# A minibinder against Rhodococcus RuvC

An arginine, flanked by acidic side chains of the starting binder, marked this site on the crossover junction endodeoxyribonuclease RuvC from Rhodococcus. The binder was a helical protein of 70 residues. All structures and effects on binding were computed, and none was measured.

Target sequence: MSGAIVGLDPSMGAAGMAILRNPRVVEGRNRPELKTIASQNTGGTISQRALRIGLQGDRIVEALPDRIRLVLVEGMPFRQPKFSGLYQERCALLYSVTRFLARRGIPVIEVSVTTIKYFATGNGQAEKEDVKKAMGELWPNANIHNDNESDALAIATIGAQKLGWYEPELPCHYAPKIDWTGVNG

Starting binder: DREAWDRLSPDERAFLREMLDMFGRNFRAQQREDRRRGDGNPDALREFRRDVRDFVVIFLAATDRLDRLL

Predicted starting complex, target first:
């Protein structure tokens, strides 16, 4: 029961992070903590790109709360049909951070983009604006600055619902097709 | 980089190999679909190999940095 739930949308330019704490333990505060971890996402040599991605990983890890019950991450899209220029960079960032978390024994759950959209709106093909609107309605005390924060908040909310943190349950949709192995132990 | 690779645990190497296998399967599936639609890219294999190499280089560099935080 201890530790925060973290929703993470790892991105080179503007990673989104949402931190939720158990409302039964944290007196006087039940507002989602939202962060944008921004970086300059420009090209360059392989060495320059590797350095920027490593620094972004450092920033994401440094932004994590002290005690973590569970991290949920937006998974990689299956493929990029037109251009995959940033695909490999996002993979490297996601999986290096995931490896860091795994080495610390922190459970990590992957959530697809389609599941995030369906959970937030009831429509697996929803637009980013629809997800942000839904998250603002679900969390009226959240200060959502951008799409990455709203996605991260949706991701974290999926975790909080799974762990039964809210009673009565939050008025949101089901989050299908998630492998929860390692969470209920 | 061989030294960075050697710093990975056996389980981490297995996971990386599984990811690379998944990238290969996804690439081949996409190539079959593109041929079906008549959308073939003659440079696709070269671009895929470059992207995989870049991923490995960047991943190993990032994991090396994060290891210093452990």
């Amino acid at each position: 029961m201890s530790g925060a739930i973290v929703g993470l949308d790892p991105s080179m330019g503007a990673a989104g992070m949402a931190i939720l704490r158990n409302p039964r333990v944290v007196e006087g505060r039940n507002r989602p903590e939202l962060k944008t971890i921004a970086s300059q996402n420009t090209g360059g040599t392989i060495s320059q790109r590797a350095l920027r991605i490593g620094l972004q990983g450092d920033r994401i890890v440094e932004a994590l709360p002290d005690r973590i019950r569970l991290v949920l991450v937006e998974g990689m899209p299956f493929r990029q049909p037109k251009f995959s220029g940033l695909y490999q960079e996002r993979c490297a960032l996601l999986y290096s951070v995931t490896r860091f978390l795994a080495r610390r024994g922190i459970p990590v759950i992957e959530v697809s983009v389609t599941t995030i959209k369906y959970f937030a709106t009831g429509n697996g093909q929803a637009e980013k604006e629809d997800v942000k609107k839904a998250m603002g309605e679900l969390w009226p005390n959240a200060n959502i600055h951008n799409d990455n924060e709203s996605d991260a908040l949706a991701i974290a909310t999926i975790g909080a619902q799974k762990l039964g943190w809210y009673e009565p349950e939050l008025p949101c949709h089901y989050a299908p097709k998630i492998d929860w192995t390692g969470v209920n132990g | 980089d061989r030294e960075a690779w050697d710093r990975l645990s056996p389980d981490e190497r297995a996971f990386l190999r599984e990811m690379l296998d998944m990238f290969g399967r996804n690439f081949r599936a996409q190539q079959r679909e593109d041929r079906r639609r008549g959308d073939g890219n003659p440079d696709a294999l070269r671009e895929f190999r470059r992207d995989v190499r870049d991923f490995v280089v960047i991943f190993l560099a990032a994991t090396d940095r994060l290891d210093r935080l452990l």

Step 1. The change p.Met19Tyr replaced a methionine in the binder's second helix that rested against target Tyr95. The variant was predicted to bind worse. It could not be placed reliably, perhaps because a rigid ring did not fit where a flexible chain had.

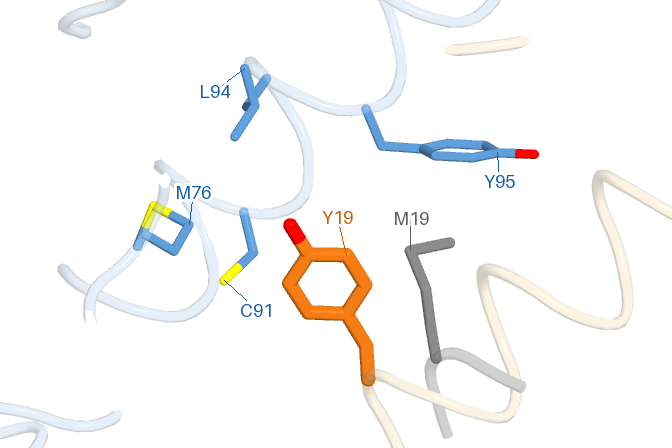
The change p.Met19Tyr near target Cys91 and Tyr95, with the old side chain gray, the new one orange and target residues blue. Only one of the repeated predictions is pictured each time, with dashes for its possible hydrogen bonds; the text counts only contacts that most of the models share.

Step 2. Binder Asn26, in the same helix, grazed target loop residues Phe78 and Arg79. When p.Asn26Thr was introduced, predicted binding weakened. The complex was uncertain, though threonine's branched side chain may have suited the helix less well.

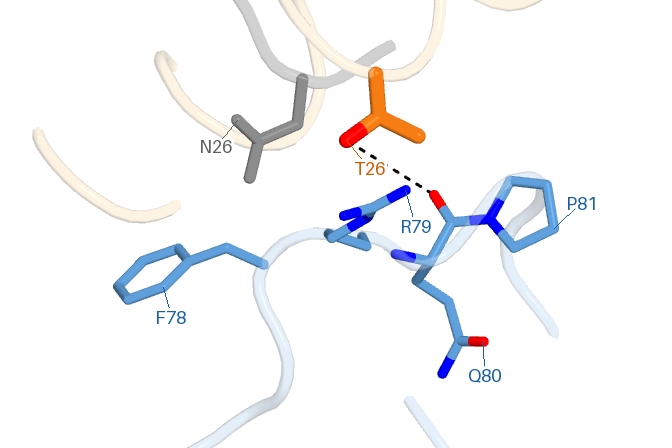
The change p.Asn26Thr near target Phe78 and Arg79.

Step 3. The change p.Asp51Asn removed a charge in the binder's third helix, beside target Gln88. The complex was expected to form more readily, and the change was kept. Asn51 retained Gln88 and also reached target Phe83, a partly nonpolar setting that probably suited a neutral amide better.

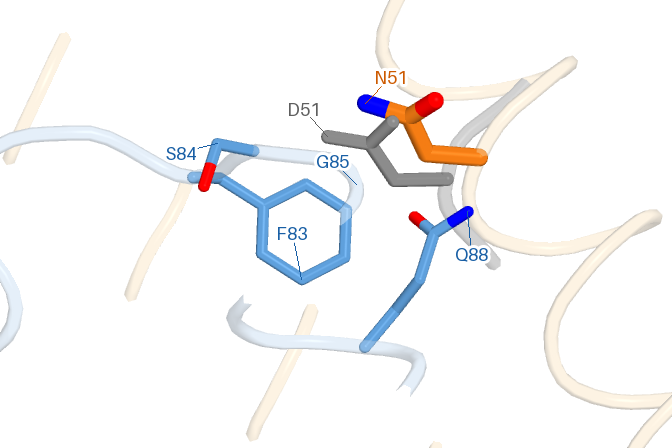
The change p.Asp51Asn near target Phe83 and Gln88.

Step 4. Binder Ser9, in a loop, only brushed target Arg103. Put simply, p.Ser9Glu made the binder stick far less tightly in the prediction. No dependable complex emerged, and the contacts did not explain why. One possibility was that serine had capped the start of the second helix.

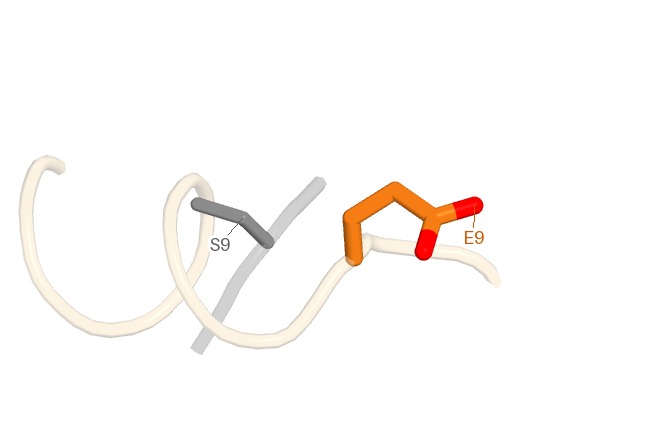
The change p.Ser9Glu, with no target residue close enough to draw.

Step 5. The change p.Phe15Met replaced a second-helix ring that lay against target Tyr95. It rendered the binder more potent in the model and was carried forward. Met15 made no consistent target contact at this stage, so the gain may have come from relieving crowding.

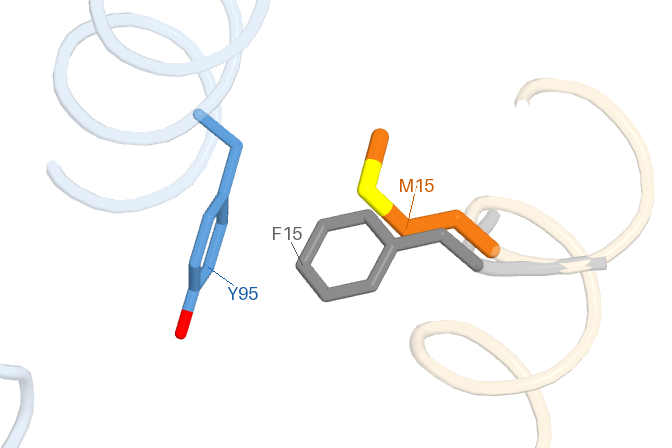
The change p.Phe15Met near target Tyr95.

Step 6. Binder Ala62, in the third helix, made glancing contact with target Gly54 and Ser96. Given p.Ala62Leu, predicted binding dropped steeply. Leucine pressed against target Ile53, Gly54, Leu93 and Ser96, while binder Ile58 lost target Ala92. The extra bulk probably wedged the helix out of position.

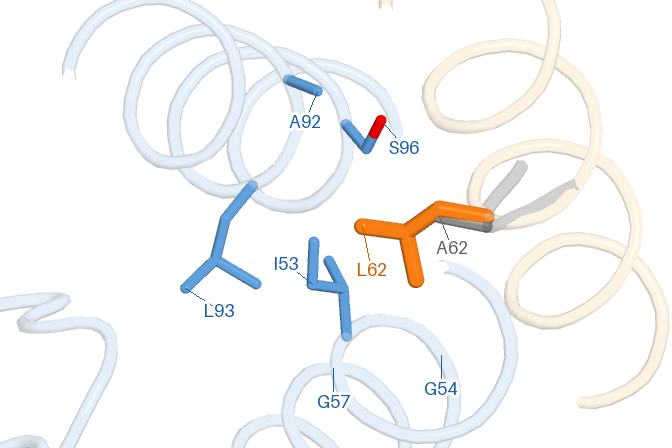
The change p.Ala62Leu near target Ile53, Gly54, Leu93 and Ser96.

Step 7. The change p.Arg65His replaced a third-helix arginine that lay across target Gly54 and Leu55 and formed a salt bridge with target Asp58. This variant was predicted to bind far worse. Its placement was unreliable, but a short, mostly neutral histidine seemed unlikely to sustain that bridge.

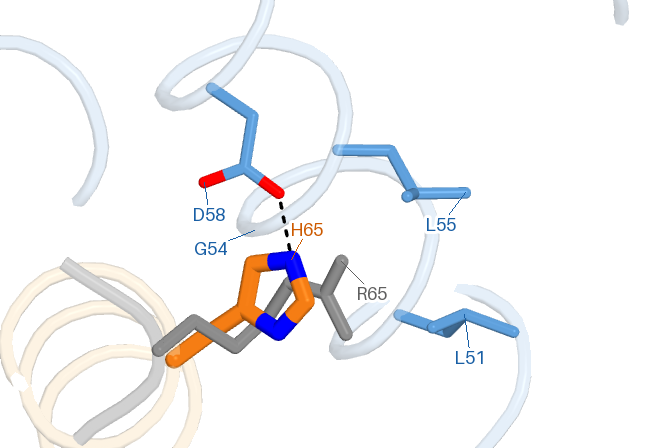
The change p.Arg65His near target Gly54, Leu55 and Asp58.

Step 8. Binder Glu12, early in the second helix, formed salt bridges with target Arg99 and Arg103. With p.Glu12Pro, predicted binding was essentially unchanged, and the change was not adopted. Proline still touched Arg99, and binder Asp67 picked up a bridge to Arg103, which may have compensated.

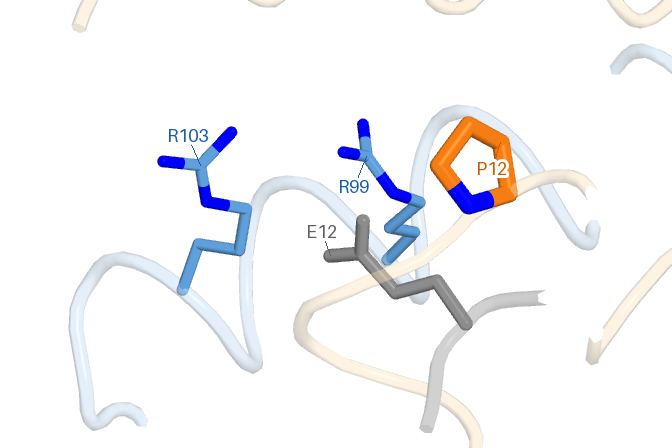
The change p.Glu12Pro near target Arg99 and Arg103.

Step 9. The change p.Phe48Met replaced a third-helix ring that met target Phe83. The complex was expected to form less readily. Methionine kept the contact, suggesting that an aromatic partner suited Phe83 better.

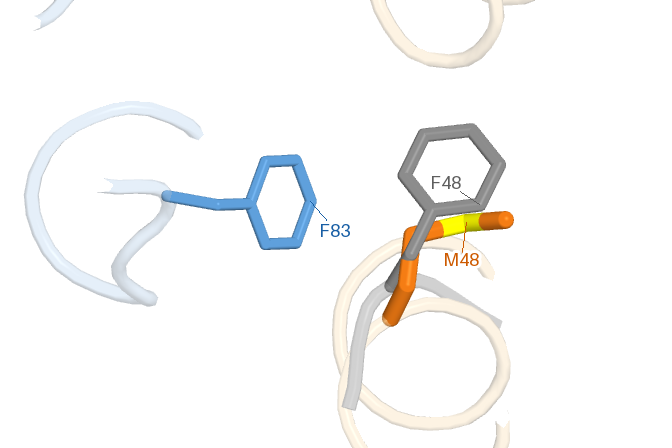
The change p.Phe48Met near target Phe83.

Step 10. Binder Phe23, in the second helix, nestled against target Phe83, Tyr87 and Cys91. In short, p.Phe23Met greatly loosened the modelled grip. Methionine retained only Cys91, so the ring had probably been needed to engage the target's aromatic residues.

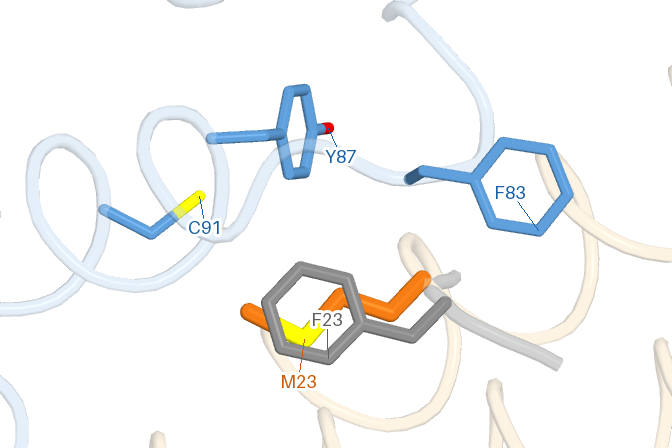
The change p.Phe23Met near target Phe83, Tyr87 and Cys91.

Step 11. The change p.Asp67Glu lengthened a third-helix acid that was salt-bridged to target Arg99. It left the binder far less potent in the prediction. The complex could not be modelled with confidence. Since the charge was the same, side-chain length likely mattered.

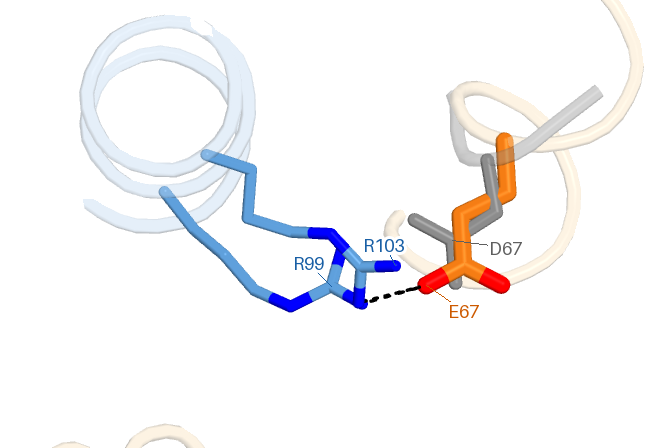
The change p.Asp67Glu near target Arg99 and Arg103.

Step 12. Binder Asp64, in the third helix, had no lasting contact with the target. Given p.Asp64Arg, predicted binding rose, and this became the best design so far. Arginine made no lasting contact either, but binder Phe23 reached target Gln88, binder Leu66 reached target Gly57, and binder Leu69 gained a backbone hydrogen bond with target Arg104. The effect appeared indirect, perhaps through the charge balance along the helix.

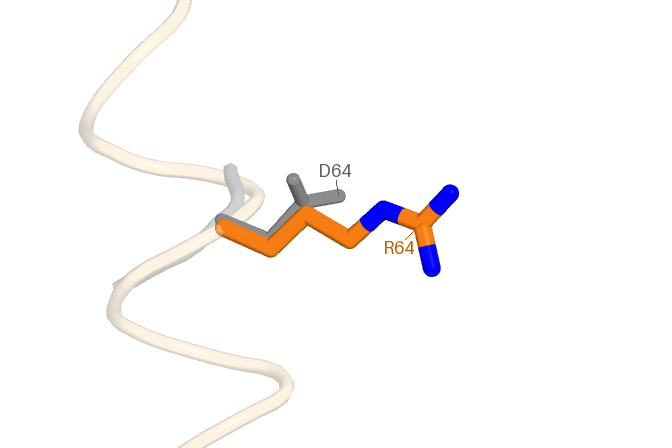
The change p.Asp64Arg, with no target residue close enough to draw.

Step 13. The pair p.Glu12Ala/p.Phe59Tyr altered the glutamate bridging target Arg99 and Arg103, and a third-helix ring seated against target Ala92, Tyr95 and Ser96. The variant was predicted to bind far worse. Ala12 lost the bridges, while Tyr59 kept the same neighbors. Proline had shed those bridges without harm, which cast suspicion on a buried tyrosine hydroxyl, but neither change was tested alone.

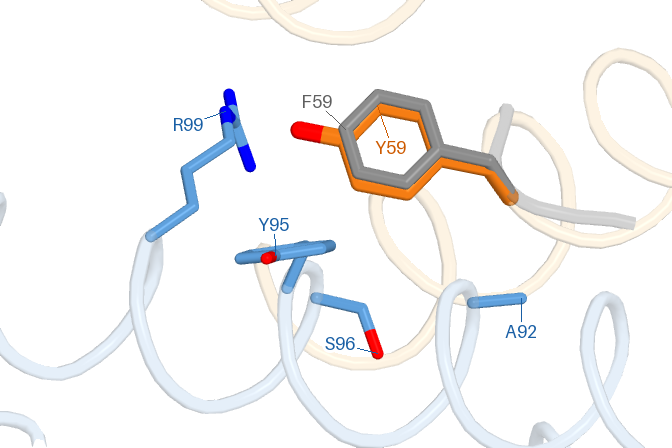
The change p.Phe59Tyr near target Ala92, Tyr95, Ser96 and Arg99.

Step 14. The pair p.Phe55Leu/p.Ile58Leu lay in the third helix. Binder Phe55 touched target Gln88, Cys91 and Ala92, and binder Ile58 touched target Ile46, Ala50, Ile53 and Ala92. When both were introduced, predicted binding improved, and both were kept. Leu55 gave up Gln88, and Leu58 traded Ala92 for target Arg49. Elsewhere, binder Asp11 bridged to target Arg99 and binder Met15 reached target Thr98. The helices may have settled more snugly, though neither leucine could be credited separately.

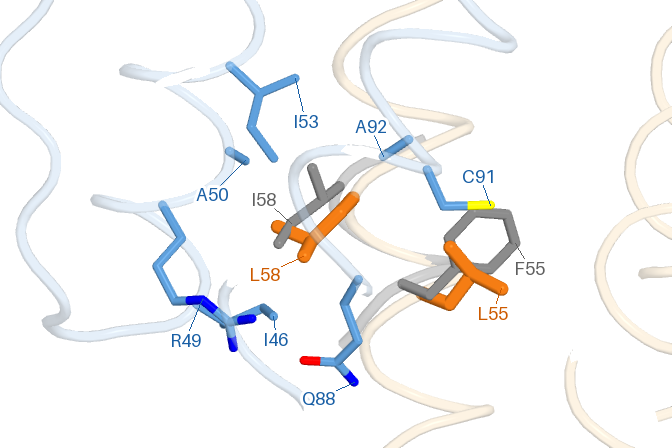
The changes p.Phe55Leu/p.Ile58Leu near target Ile46, Arg49, Ile53, Cys91 and Ala92.

Step 15. Binder Met15 by now lay against target Tyr95, Thr98 and Arg99. With p.Met15Gln, the complex was expected to form far less readily. Glutamine lost Thr98, and binder Glu18 lost its hydrogen bond to Tyr95. Together with step 5, this suggested a preference for a side chain both flexible and nonpolar.

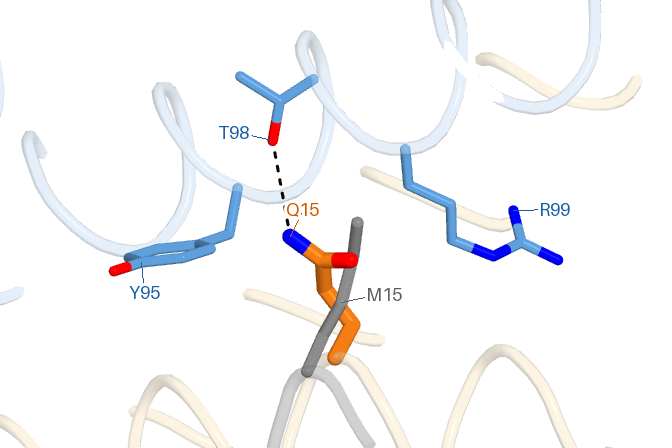
The change p.Met15Gln near target Tyr95, Thr98 and Arg99.

Step 16. The change p.Arg65Lys revisited the binder arginine that lay over target Gly54 and paired with target Asp58. Put simply, it made the modelled binder stick less tightly. Lysine kept both contacts and added target Leu55, yet binder Glu18 lost its hydrogen bond to target Tyr95. Given the larger penalty for histidine, charge and reach probably helped, with arginine's broad guanidinium group fitting best.

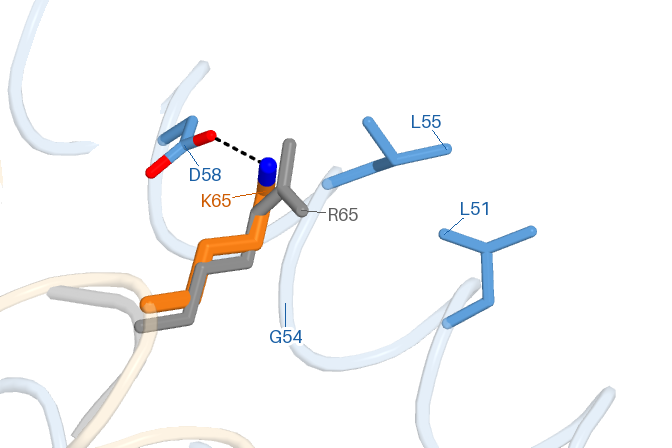
The change p.Arg65Lys near target Gly54, Leu55 and Asp58.

Step 17. The binder's terminal Leu70 covered target Phe100, Arg103 and Arg104. The change p.Leu70Gln lowered predicted potency. Glutamine left Phe100 and merely skimmed the arginines, and binder Leu69 lost its hydrogen bond with Arg104. A polar group was probably a poor cover for that ring.

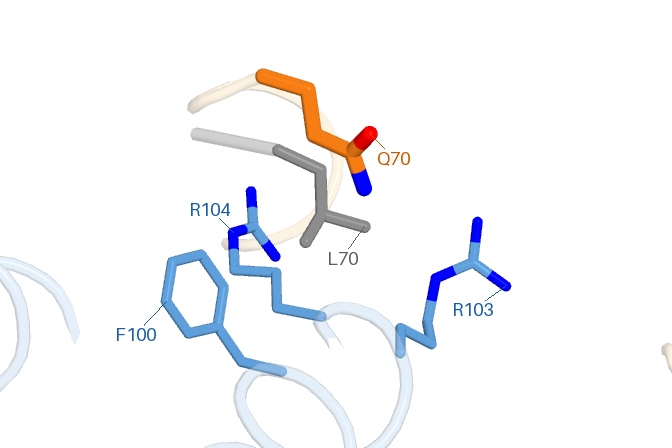
The change p.Leu70Gln near target Phe100, Arg103 and Arg104.

Step 18. Binder Met22, in the second helix, touched target Met76. Given p.Met22Tyr, predicted binding stayed level, and methionine was retained. Tyrosine kept Met76 and hydrogen-bonded to the backbone of target Pro77, but lost contacts from binder Glu18 to target Tyr95 and binder Phe23 to target Gln88 may have offset this.

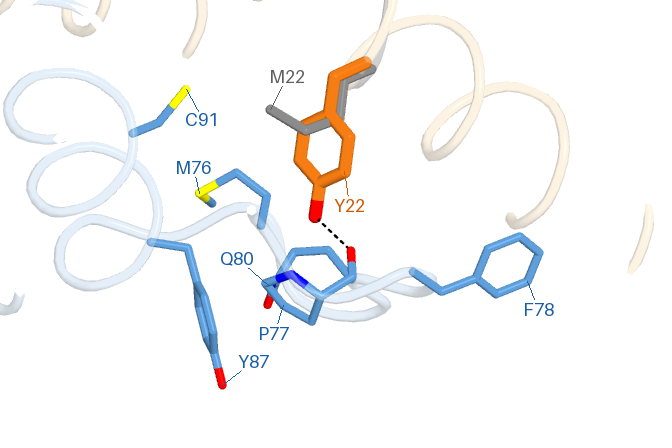
The change p.Met22Tyr near target Met76 and Pro77.

The best design overall carried p.Phe15Met/p.Asp51Asn/p.Phe55Leu/p.Ile58Leu/p.Asp64Arg. It was predicted to bind far better than the start, with a confidently modelled interface.

Final binder: DREAWDRLSPDERAMLREMLDMFGRNFRAQQREDRRRGDGNPDALREFRRNVRDLVVLFLAATRRLDRLL

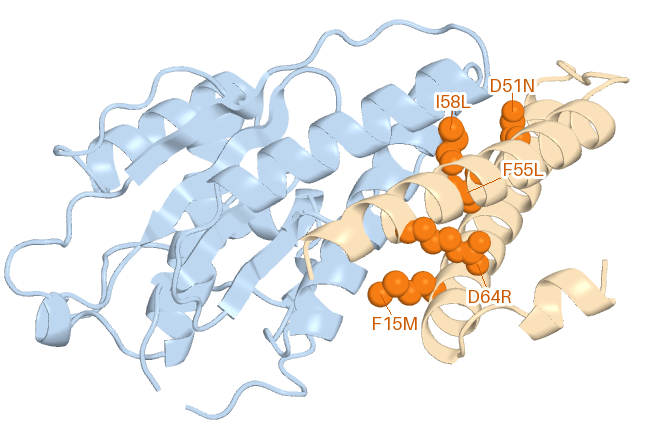
The final complex, with the target pale blue, the binder pale orange and side chains that differ from the start as orange spheres.

The predictions favored a nonpolar core on the binder's second and third helices. Met15 and Met19 suited target Tyr95, and Phe23 suited target Tyr87 and Cys91. Binder Leu55 and Leu58, favored as a pair, joined Phe59 in covering the surface from target Ile53 to Ala92 and Ser96. Binder position 62 did better small, while Leu66, Leu69 and Leu70 covered target Phe100.

Around that core, the predictions favored binder Arg65 against target Asp58, the short acid Asp67 against target Arg99, and neutral Asn51 beside target Gln88. They also preferred Ser9, Asn26, Phe48 and Arg64 in the binder to the alternatives tried. They disfavored added bulk at binder positions 19 and 62, glutamine at 15 and 70, loss of the rings at 23 and 48, and even conservative substitutions at 65 and 67.